# Designing a minibinder for an ASCH domain

The surface covered by this binder, on an ASCH domain-containing protein from Actinomycetes, spans two helices and an acidic loop. The binder, 77 residues long, meets it with two helices and a tail. All structures and binding effects here are computed predictions, not measurements.

Target sequence: MWPRIGALRTLALGTPGELRATLNTLVLAGVKTATAGRLAEYAEEGEELEQVGERLVLVDDNDALAGVVEITGVEVVRFGDVPWEFARAEGEGDRSIEEWRAGHSAYWARLGTPVDDDTPIVCLRLRLVSGGEGGVASGDLGT

Starting binder: NPPADDPNDTPEERAFKRAMFERNQRMFAALGEALDRQEAELERTGAPEAAKEFVRRARRFMEAQYRRHLENPELFQ

Folding the sequences together gives this model.
């Protein structure tokens, strides 16, 4: 199960280190408004899908609050069917859905959880509700 | 300057690593532009100094990440 802070589930983006810190900064700046995960991870963790209106605590590598987000959309789609507008909302610099797929395929392969076009992906839309000043100011990996 | 190639990479691996580096450069550029717009809006509206300081800290943090990305891009992939 994913950790909770108070009544809220936590959201840990990417892998620990520079990737997580950068993805958190993108959310805190309003550039990143979407994130993707494997549906299989939910079963592995014993977690249900997020719901629209649910708030999550964005966390740093110490499981400390970096901010609070609200889920604004939840869809499960095949990896090969993830639409470009979702990939663009991830704010990660991709120029096309093909570039997004290549990057995410490599990411999941490196983690030992490879995906193919048929793999179910949870596409979350989200917005920043509050940016914990400590989270951005802490720059846990940048300071 | 992009990082030096790993001599054990295949041509395909080198091309992919270069593409990811360039993607992240675009990501940092977009982040910088967003922070510029936020700072300009806070100045225009006379926002509290705490809000302005928040954006300034986010920029310093992003600039440090950008430097580390130039030094070791694979940590960001």
């Amino acid at each position: 199960m994913w950790p909770r802070i108070g009544a809220l589930r936590t959201l840990a983006l990417g892998t620990p280190g520079e990737l997580r810190a950068t993805l958190n900064t993108l959310v805190l700046a309003g550039v990143k408004t979407a994130t993707a995960g494997r549906l299989a991870e939910y079963a592995e963790e014993g977690e249900e899908l997020e719901q629209v209106g649910e708030r999550l605590v964005l966390v740093d590598d110490n499981d400390a609050l970096a901010g609070v987000v609200e889920i604004t959309g939840v869809e499960v789609v095949r990896f090969g069917d993830v639409p470009w507008e979702f990939a663009r909302a991830e704010g990660e610099g991709d120029r096309s859905i093909e570039e997004w797929r290549a990057g995410h395929s490599a990411y999941w392969a490196r983690l030992g959880t490879p995906v193919d076009d048929d793999t179910p992906i949870v596409c979350l839309r989200l917005r920043l509700v509050s940016g914990g000043e400590g989270g951005v100011a802490s720059g846990d990996l940048g300071t | 300057n992009p990082p030096a190639d790993d001599p054990n990479d295949t041509p395909e691996e080198r091309a992919f690593k270069r593409a990811m580096f360039e993607r992240n450069q675009r990501m940092f550029a977009a982040l910088g532009e967003a922070l510029d717009r936020q700072e300009a809006e806070l100045e225009r509206t006379g926002a509290p100094e705490a809000a302005k300081e928040f954006v300034r800290r986010a920029r310093r943090f992003m600039e440090a990440q950008y430097r580390r990305h130039l030094e070791n891009p694979e940590l960001f992939q």

Each design is built from, and compared with, the best so far, called the parent. Replacements are always in the binder.

## Along the target's Glu18 to Val31 stretch

The first design puts glycine in place of both Ala58 and Gln65 in the second helix. Ala58 has no lasting contact, while Gln65 hydrogen-bonds to the target's Thr22 and Ala21 backbone. How does this look for predicted binding? Unremarkable, with binding about unchanged. Gly58 grazes the target's Thr25 and Gly65 loses hold, so the glutamine's bonds seem dispensable here.

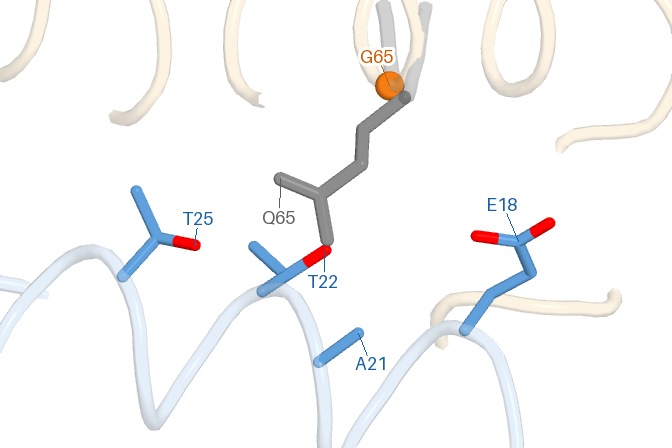
Glycine in place of Gln65 near the target's Ala21 and Thr22, with the old side chain gray, the new residue orange and target residues blue. Each close-up shows one of several predicted models, with close polar atoms joined by dashes; the discussion ignores those that don't recur across predictions.

Next, the first helix takes proline in place of Leu31, which rests on the target's Thr25 and Leu26, and methionine in place of Gln38, which bonds to its Ala29 backbone. Is this a predicted upgrade or downgrade? Neither; a sideways move. Pro31 meets the target's Leu26 and Val31, and Met38 lies against Ala29. Contacts gained elsewhere may offset those lost.

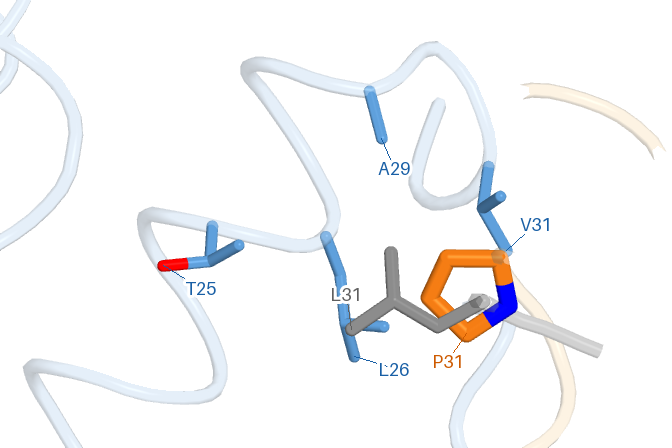
Proline in place of Leu31, with the target's Thr25, Leu26 and Val31.

Now try aspartate in place of Phe54, which covers the target's Val136, and arginine in place of the tail's Phe76, which leans on its Glu18. Is this design predicted to bind more strongly? No, it appears far weaker. The binder shifts, Asp54 only skims the target's Gly132, and Arg76 finds no lasting partner. Charged groups are probably poor substitutes for one or both rings.

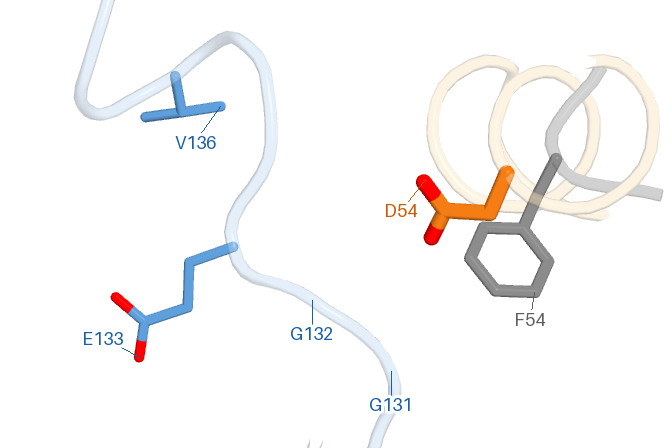
Aspartate in place of Phe54, with the target's Gly132 and Val136.

In the first helix, Phe16 lies across the target's Ala102, Gly103 and Ala106, and Met27 nestles among its Thr22, Leu26 and Glu92. With alanine in place of Phe16 and phenylalanine in place of Met27, is predicted binding up, down or flat? Far down. No reliable binding arrangement emerges. Losing a broad ring at 16, crowding one in at 27, or both could be responsible.

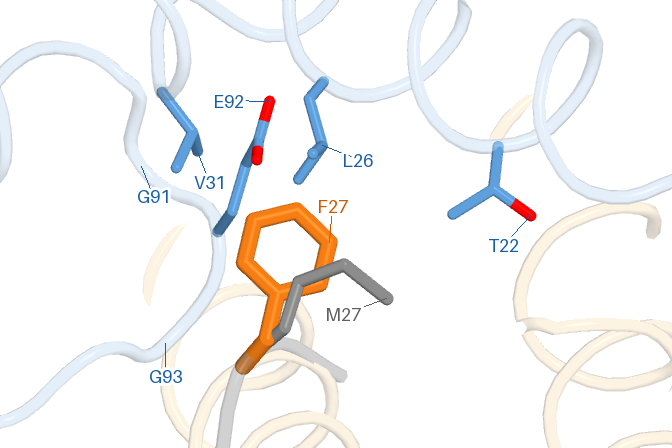
Phenylalanine in place of Met27, laid onto the parent's pose near the target's Thr22, Leu26 and Glu92.

The second helix receives tryptophan in place of Phe61, which touches the target's Ala21, and leucine in place of Arg68, which forms a salt bridge with its Glu18. Which direction does predicted binding move? Sharply downward. Trp61 spreads over the target's Ala21, Thr22 and Thr25, and Leu68 still touches Glu18 but cannot pair with its charge. The lost bridge is a plausible cause, though tryptophan's bulk may contribute.

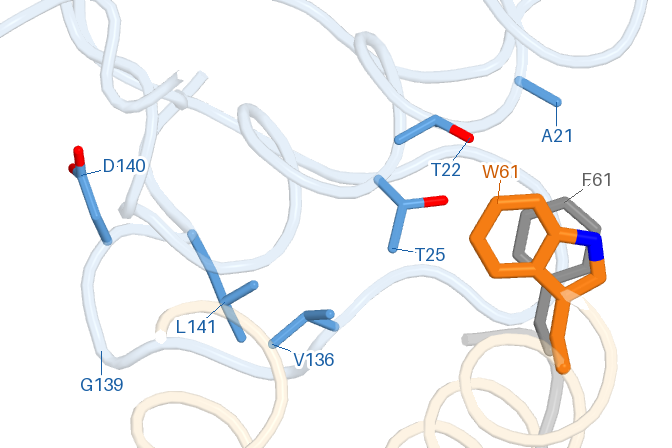
Tryptophan in place of Phe61, with the target's Ala21, Thr22 and Thr25.

Ala34 just brushes the target's Ala29 and Val31, while the tail's Leu75 touches its Glu18 and bonds backbone to backbone with Leu19. Do serine in place of Ala34 and aspartate in place of Leu75 improve predicted binding? Yes, and this design becomes the parent. Both positions keep their partners and some packing elsewhere disappears, so the contacts do not explain the gain.

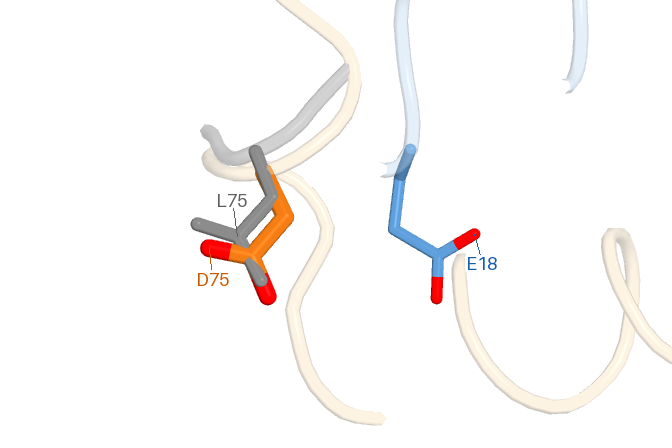
Aspartate in place of Leu75, with the target's Glu18.

Phe28 rests on the target's Thr22, and Phe61 now only grazes its Thr25. How do tyrosine in place of Phe28 and alanine in place of Phe61 look for predicted binding? Much like the parent. Tyr28 keeps the ring contact and adds a hydrogen bond to Thr22, while Ala61 remains marginal. A ring at 61 seems unnecessary.

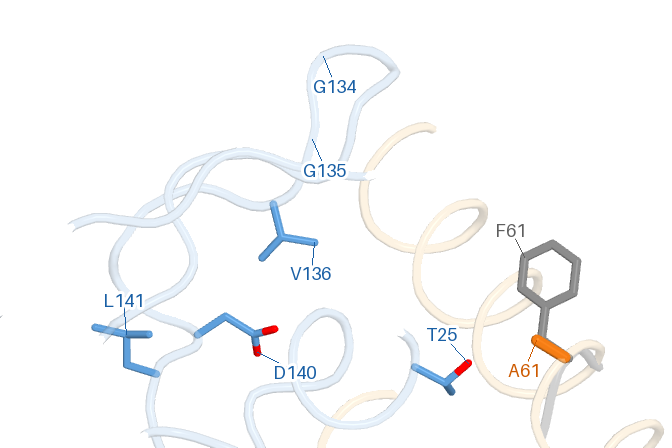
Alanine in place of Phe61, with the target's Thr25.

## Across the target's helices and acidic loop

Consider arginine in place of Phe16, now on the target's Gly103 and Ala106, with methionine in place of Gln65, now bonded to its Ala21 backbone and Thr25. Is this a predicted upgrade or downgrade? A large downgrade. Arg16 scarcely reaches Ala106, and Met65 lies against Ala21, Thr22 and Thr25 without hydrogen bonds. Since glycine was tolerated at 65, suspicion leans toward the missing ring at 16.

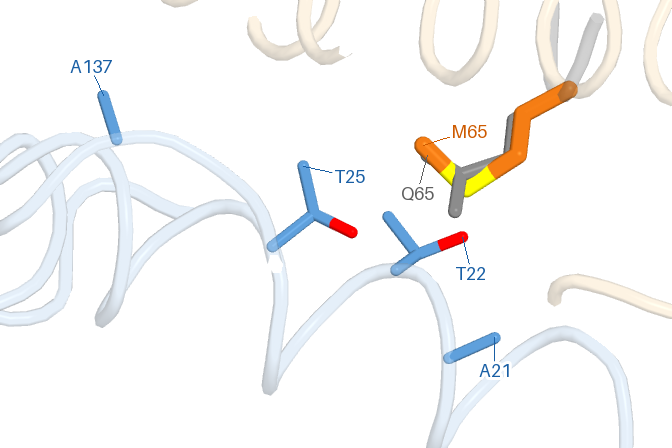
Methionine in place of Gln65, with the target's Ala21, Thr22 and Thr25.

Another design has glycine in place of Phe28 and methionine in place of Phe76, whose rings touch the target's Thr22 and Glu18 respectively. Is it predicted to bind more strongly? No, it appears far weaker, and the model cannot place it with confidence. Either ring may matter, and glycine can also loosen a helix.

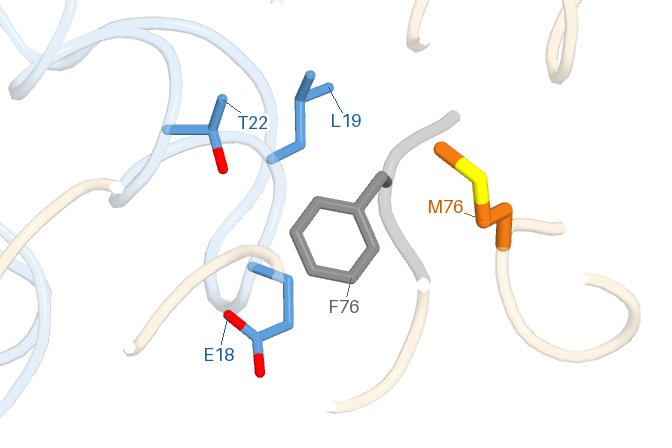
Methionine in place of Phe76, laid onto the parent's pose near the target's Glu18, Leu19 and Thr22.

Gln65 bonds to the target's Ala21 and Thr25, and Arg68 pairs with its Glu18. With asparagine in place of Gln65 and histidine in place of Arg68, is the prediction up, down or flat? Steeply down. Asn65 bonds to the target's Thr22 instead, and His68 touches Glu18 without a salt bridge. As with leucine at 68, the missing charge pair is a likely culprit.

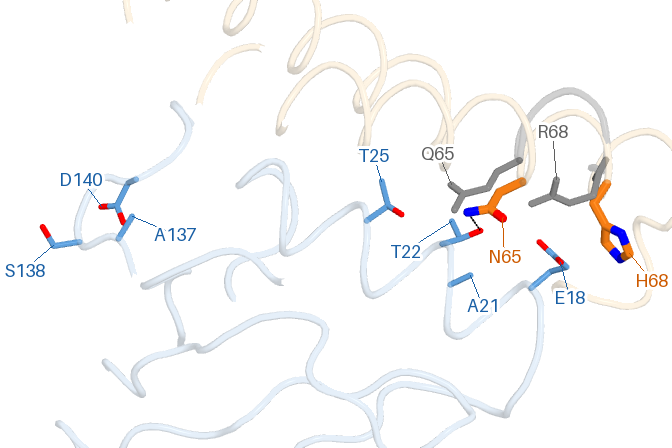
Asparagine and histidine in place of Gln65 and Arg68, with the target's Glu18, Ala21, Thr22 and Thr25.

Arg26 bonds to the target's Gly93 backbone, lies along its Arg95 despite their like charges, and forms a salt bridge with Glu99. Phe61 skims the target's Thr25. Which way does predicted binding move with lysine in place of Arg26 and methionine in place of Phe61? Far downward. Met61 stays peripheral. Lys26 keeps the bridge but loses the backbone bond and the Arg95 contact, and the binder's Arg23 loses its own backbone bond. Charge alone apparently cannot replace arginine's flat, hydrogen-bonding tip.

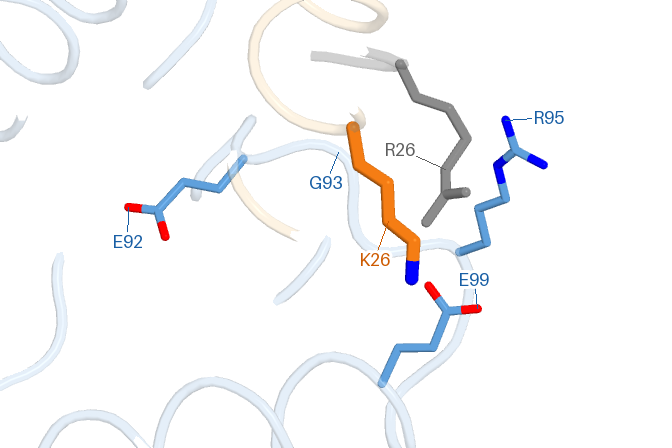
Lysine in place of Arg26, with the target's Gly93, Arg95 and Glu99.

Arg23 bonds to the target's Glu92 backbone and forms salt bridges with Glu92 and Asp94, while Arg26 holds its Gly93 and Glu99. Do serine in place of Arg23 and alanine in place of Arg26 improve predicted binding? No, they make it much worse, leaving no dependable model of the complex. Such short side chains presumably cannot reach the acidic loop.

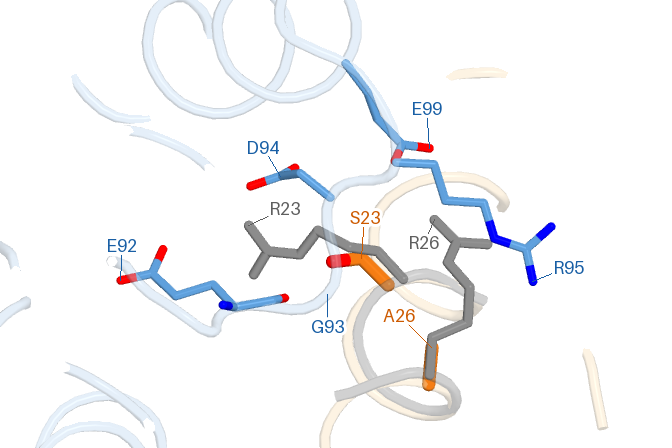
Serine and alanine in place of Arg23 and Arg26, laid onto the parent's pose near the target's Glu92, Gly93, Asp94 and Glu99.

How does predicted binding look with tyrosine in place of both Phe16, on the target's Gly103 and Ala106, and Phe61, at the edge of its Thr25? Essentially unchanged. Tyr16 rests on the target's Ala106 and Arg110, hydrogen-bonding to the latter, while Tyr61 makes only glancing contacts. Keeping a ring at 16 seems to be enough.

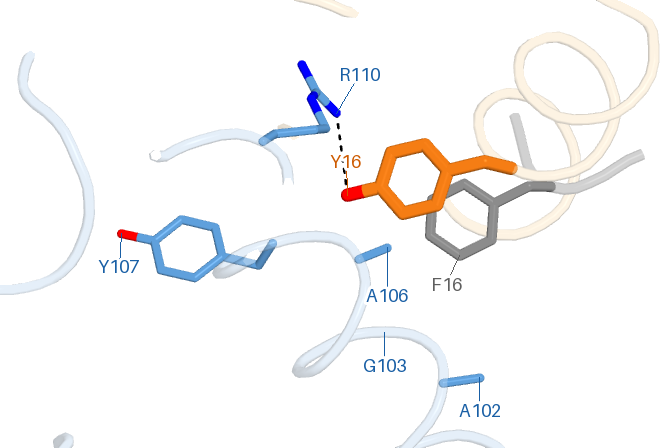
Tyrosine in place of Phe16, with the target's Gly103, Ala106 and Arg110.

Next come lysine in place of Arg23, the partner of the target's Glu92 and Asp94, and leucine in place of Ala58, which hardly reaches its Thr25. Is this a predicted upgrade or downgrade? An upgrade, and the new parent. Lys23 gives up the salt bridges but keeps the bond to the Glu92 backbone. Leu58 settles against the target's Leu28 and Ala29. That added hydrophobic contact may explain the gain, though neither replacement is tested alone.

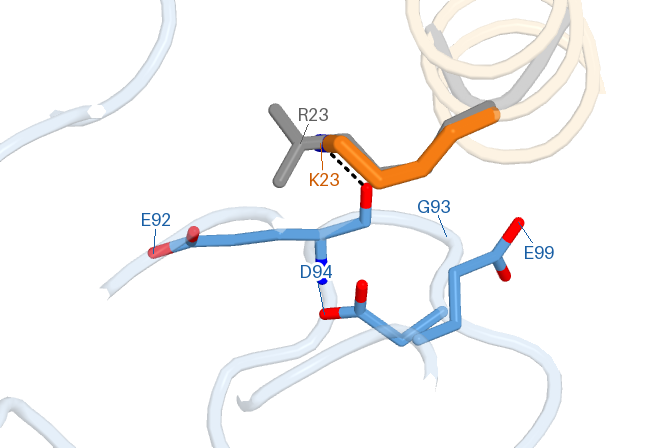
Lysine in place of Arg23, with the target's Glu92, Gly93 and Asp94.

## The center and rim of the interface

Met27 sits among the target's Thr22, Leu26 and Glu92, and the terminal Gln77 brushes its Leu19 and Arg110. With phenylalanine in place of Met27 and lysine in place of Gln77, is binding predicted to strengthen? No, it appears far weaker, with no trustworthy placement. Both designs containing Phe27 end this way, suggesting that a rigid ring fits poorly where flexible methionine does well.

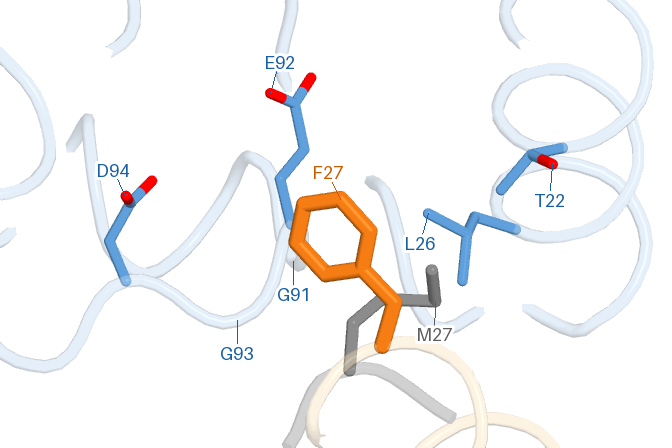
Phenylalanine in place of Met27, with the target's Thr22, Leu26 and Glu92.

Try glutamine in place of Lys23, bonded to the target's Glu92 backbone, and phenylalanine in place of Asp75, beside its Glu18. Is predicted binding up, down or flat? Down. Gln23 keeps that bond and adds one to the target's Asp94, while Phe75 touches Glu18 and makes a backbone bond with Leu19. These contacts do not account for the decline; losing the charge at either position might.

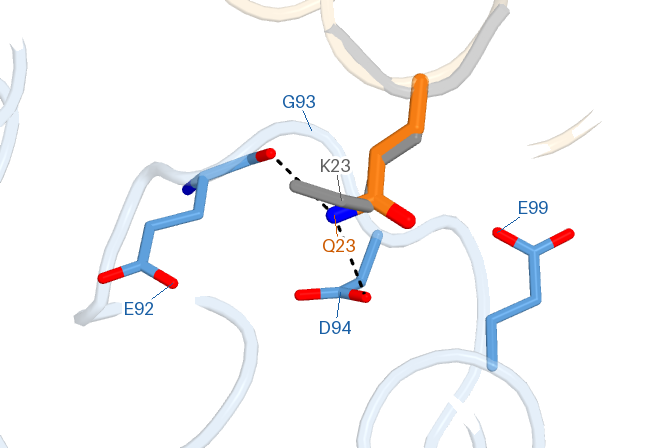
Glutamine in place of Lys23, with the target's Glu92, Gly93 and Asp94.

Ser34 skirts the target's Ala29 and Val31, and Phe61 its Thr25. Which direction does predicted binding move with alanine in place of Ser34 and glutamine in place of Phe61? Nowhere; it stays about flat. Both contacts remain faint. Undoing the serine at no apparent cost hints that Asp75 supplied the earlier gain, although Gln61 clouds the comparison.

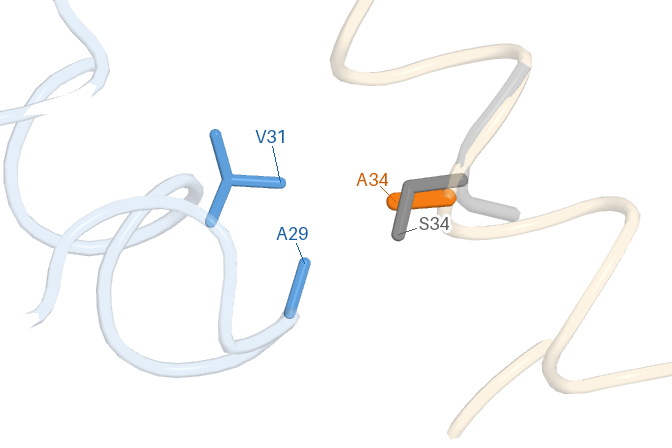
Alanine in place of Ser34, with the target's Ala29 and Val31.

## What this surface asks of a binder

The best design carries Lys23, Ser34, Leu58 and Asp75, and is predicted to bind far better than the starting binder.

Final binder: NPPADDPNDTPEERAFKRAMFEKNQRMFAALGESLDRQEAELERTGAPEAAKEFVRRLRRFMEAQYRRHLENPEDFQ

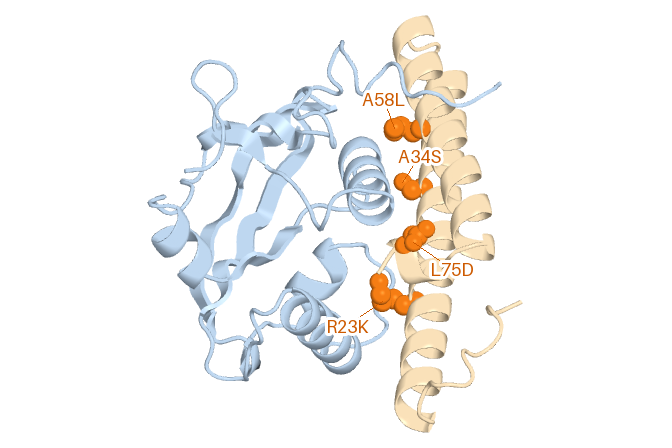
The final complex, with the target pale blue, the binder pale orange and side chains that differ from the start as orange spheres.

Because the replacements come in pairs, lessons about single positions are inferences. At the target's acidic loop and neighboring Glu99, the predictions favor arginine at binder position 26 and a long, positive side chain at 23. They also favor arginine at 68, paired with the target's Glu18.

For packing, they favor an aromatic ring at 16 over the target's Ala106, flexible methionine at 27 near its Leu26, and leucine at 58 against its Leu28 and Ala29. Rings at 28, 54 and 76 appear worth keeping, as does aspartate at 75. Positions 31, 34, 38 and 61 look more forgiving, and the evidence at 65 is mixed.

The predictions argue against phenylalanine at 27, short side chains facing the acidic loop, neutral residues at 68, and trading the packing rings for tiny or charged groups. Extra hydrogen bonds alone bring no clear predicted gain.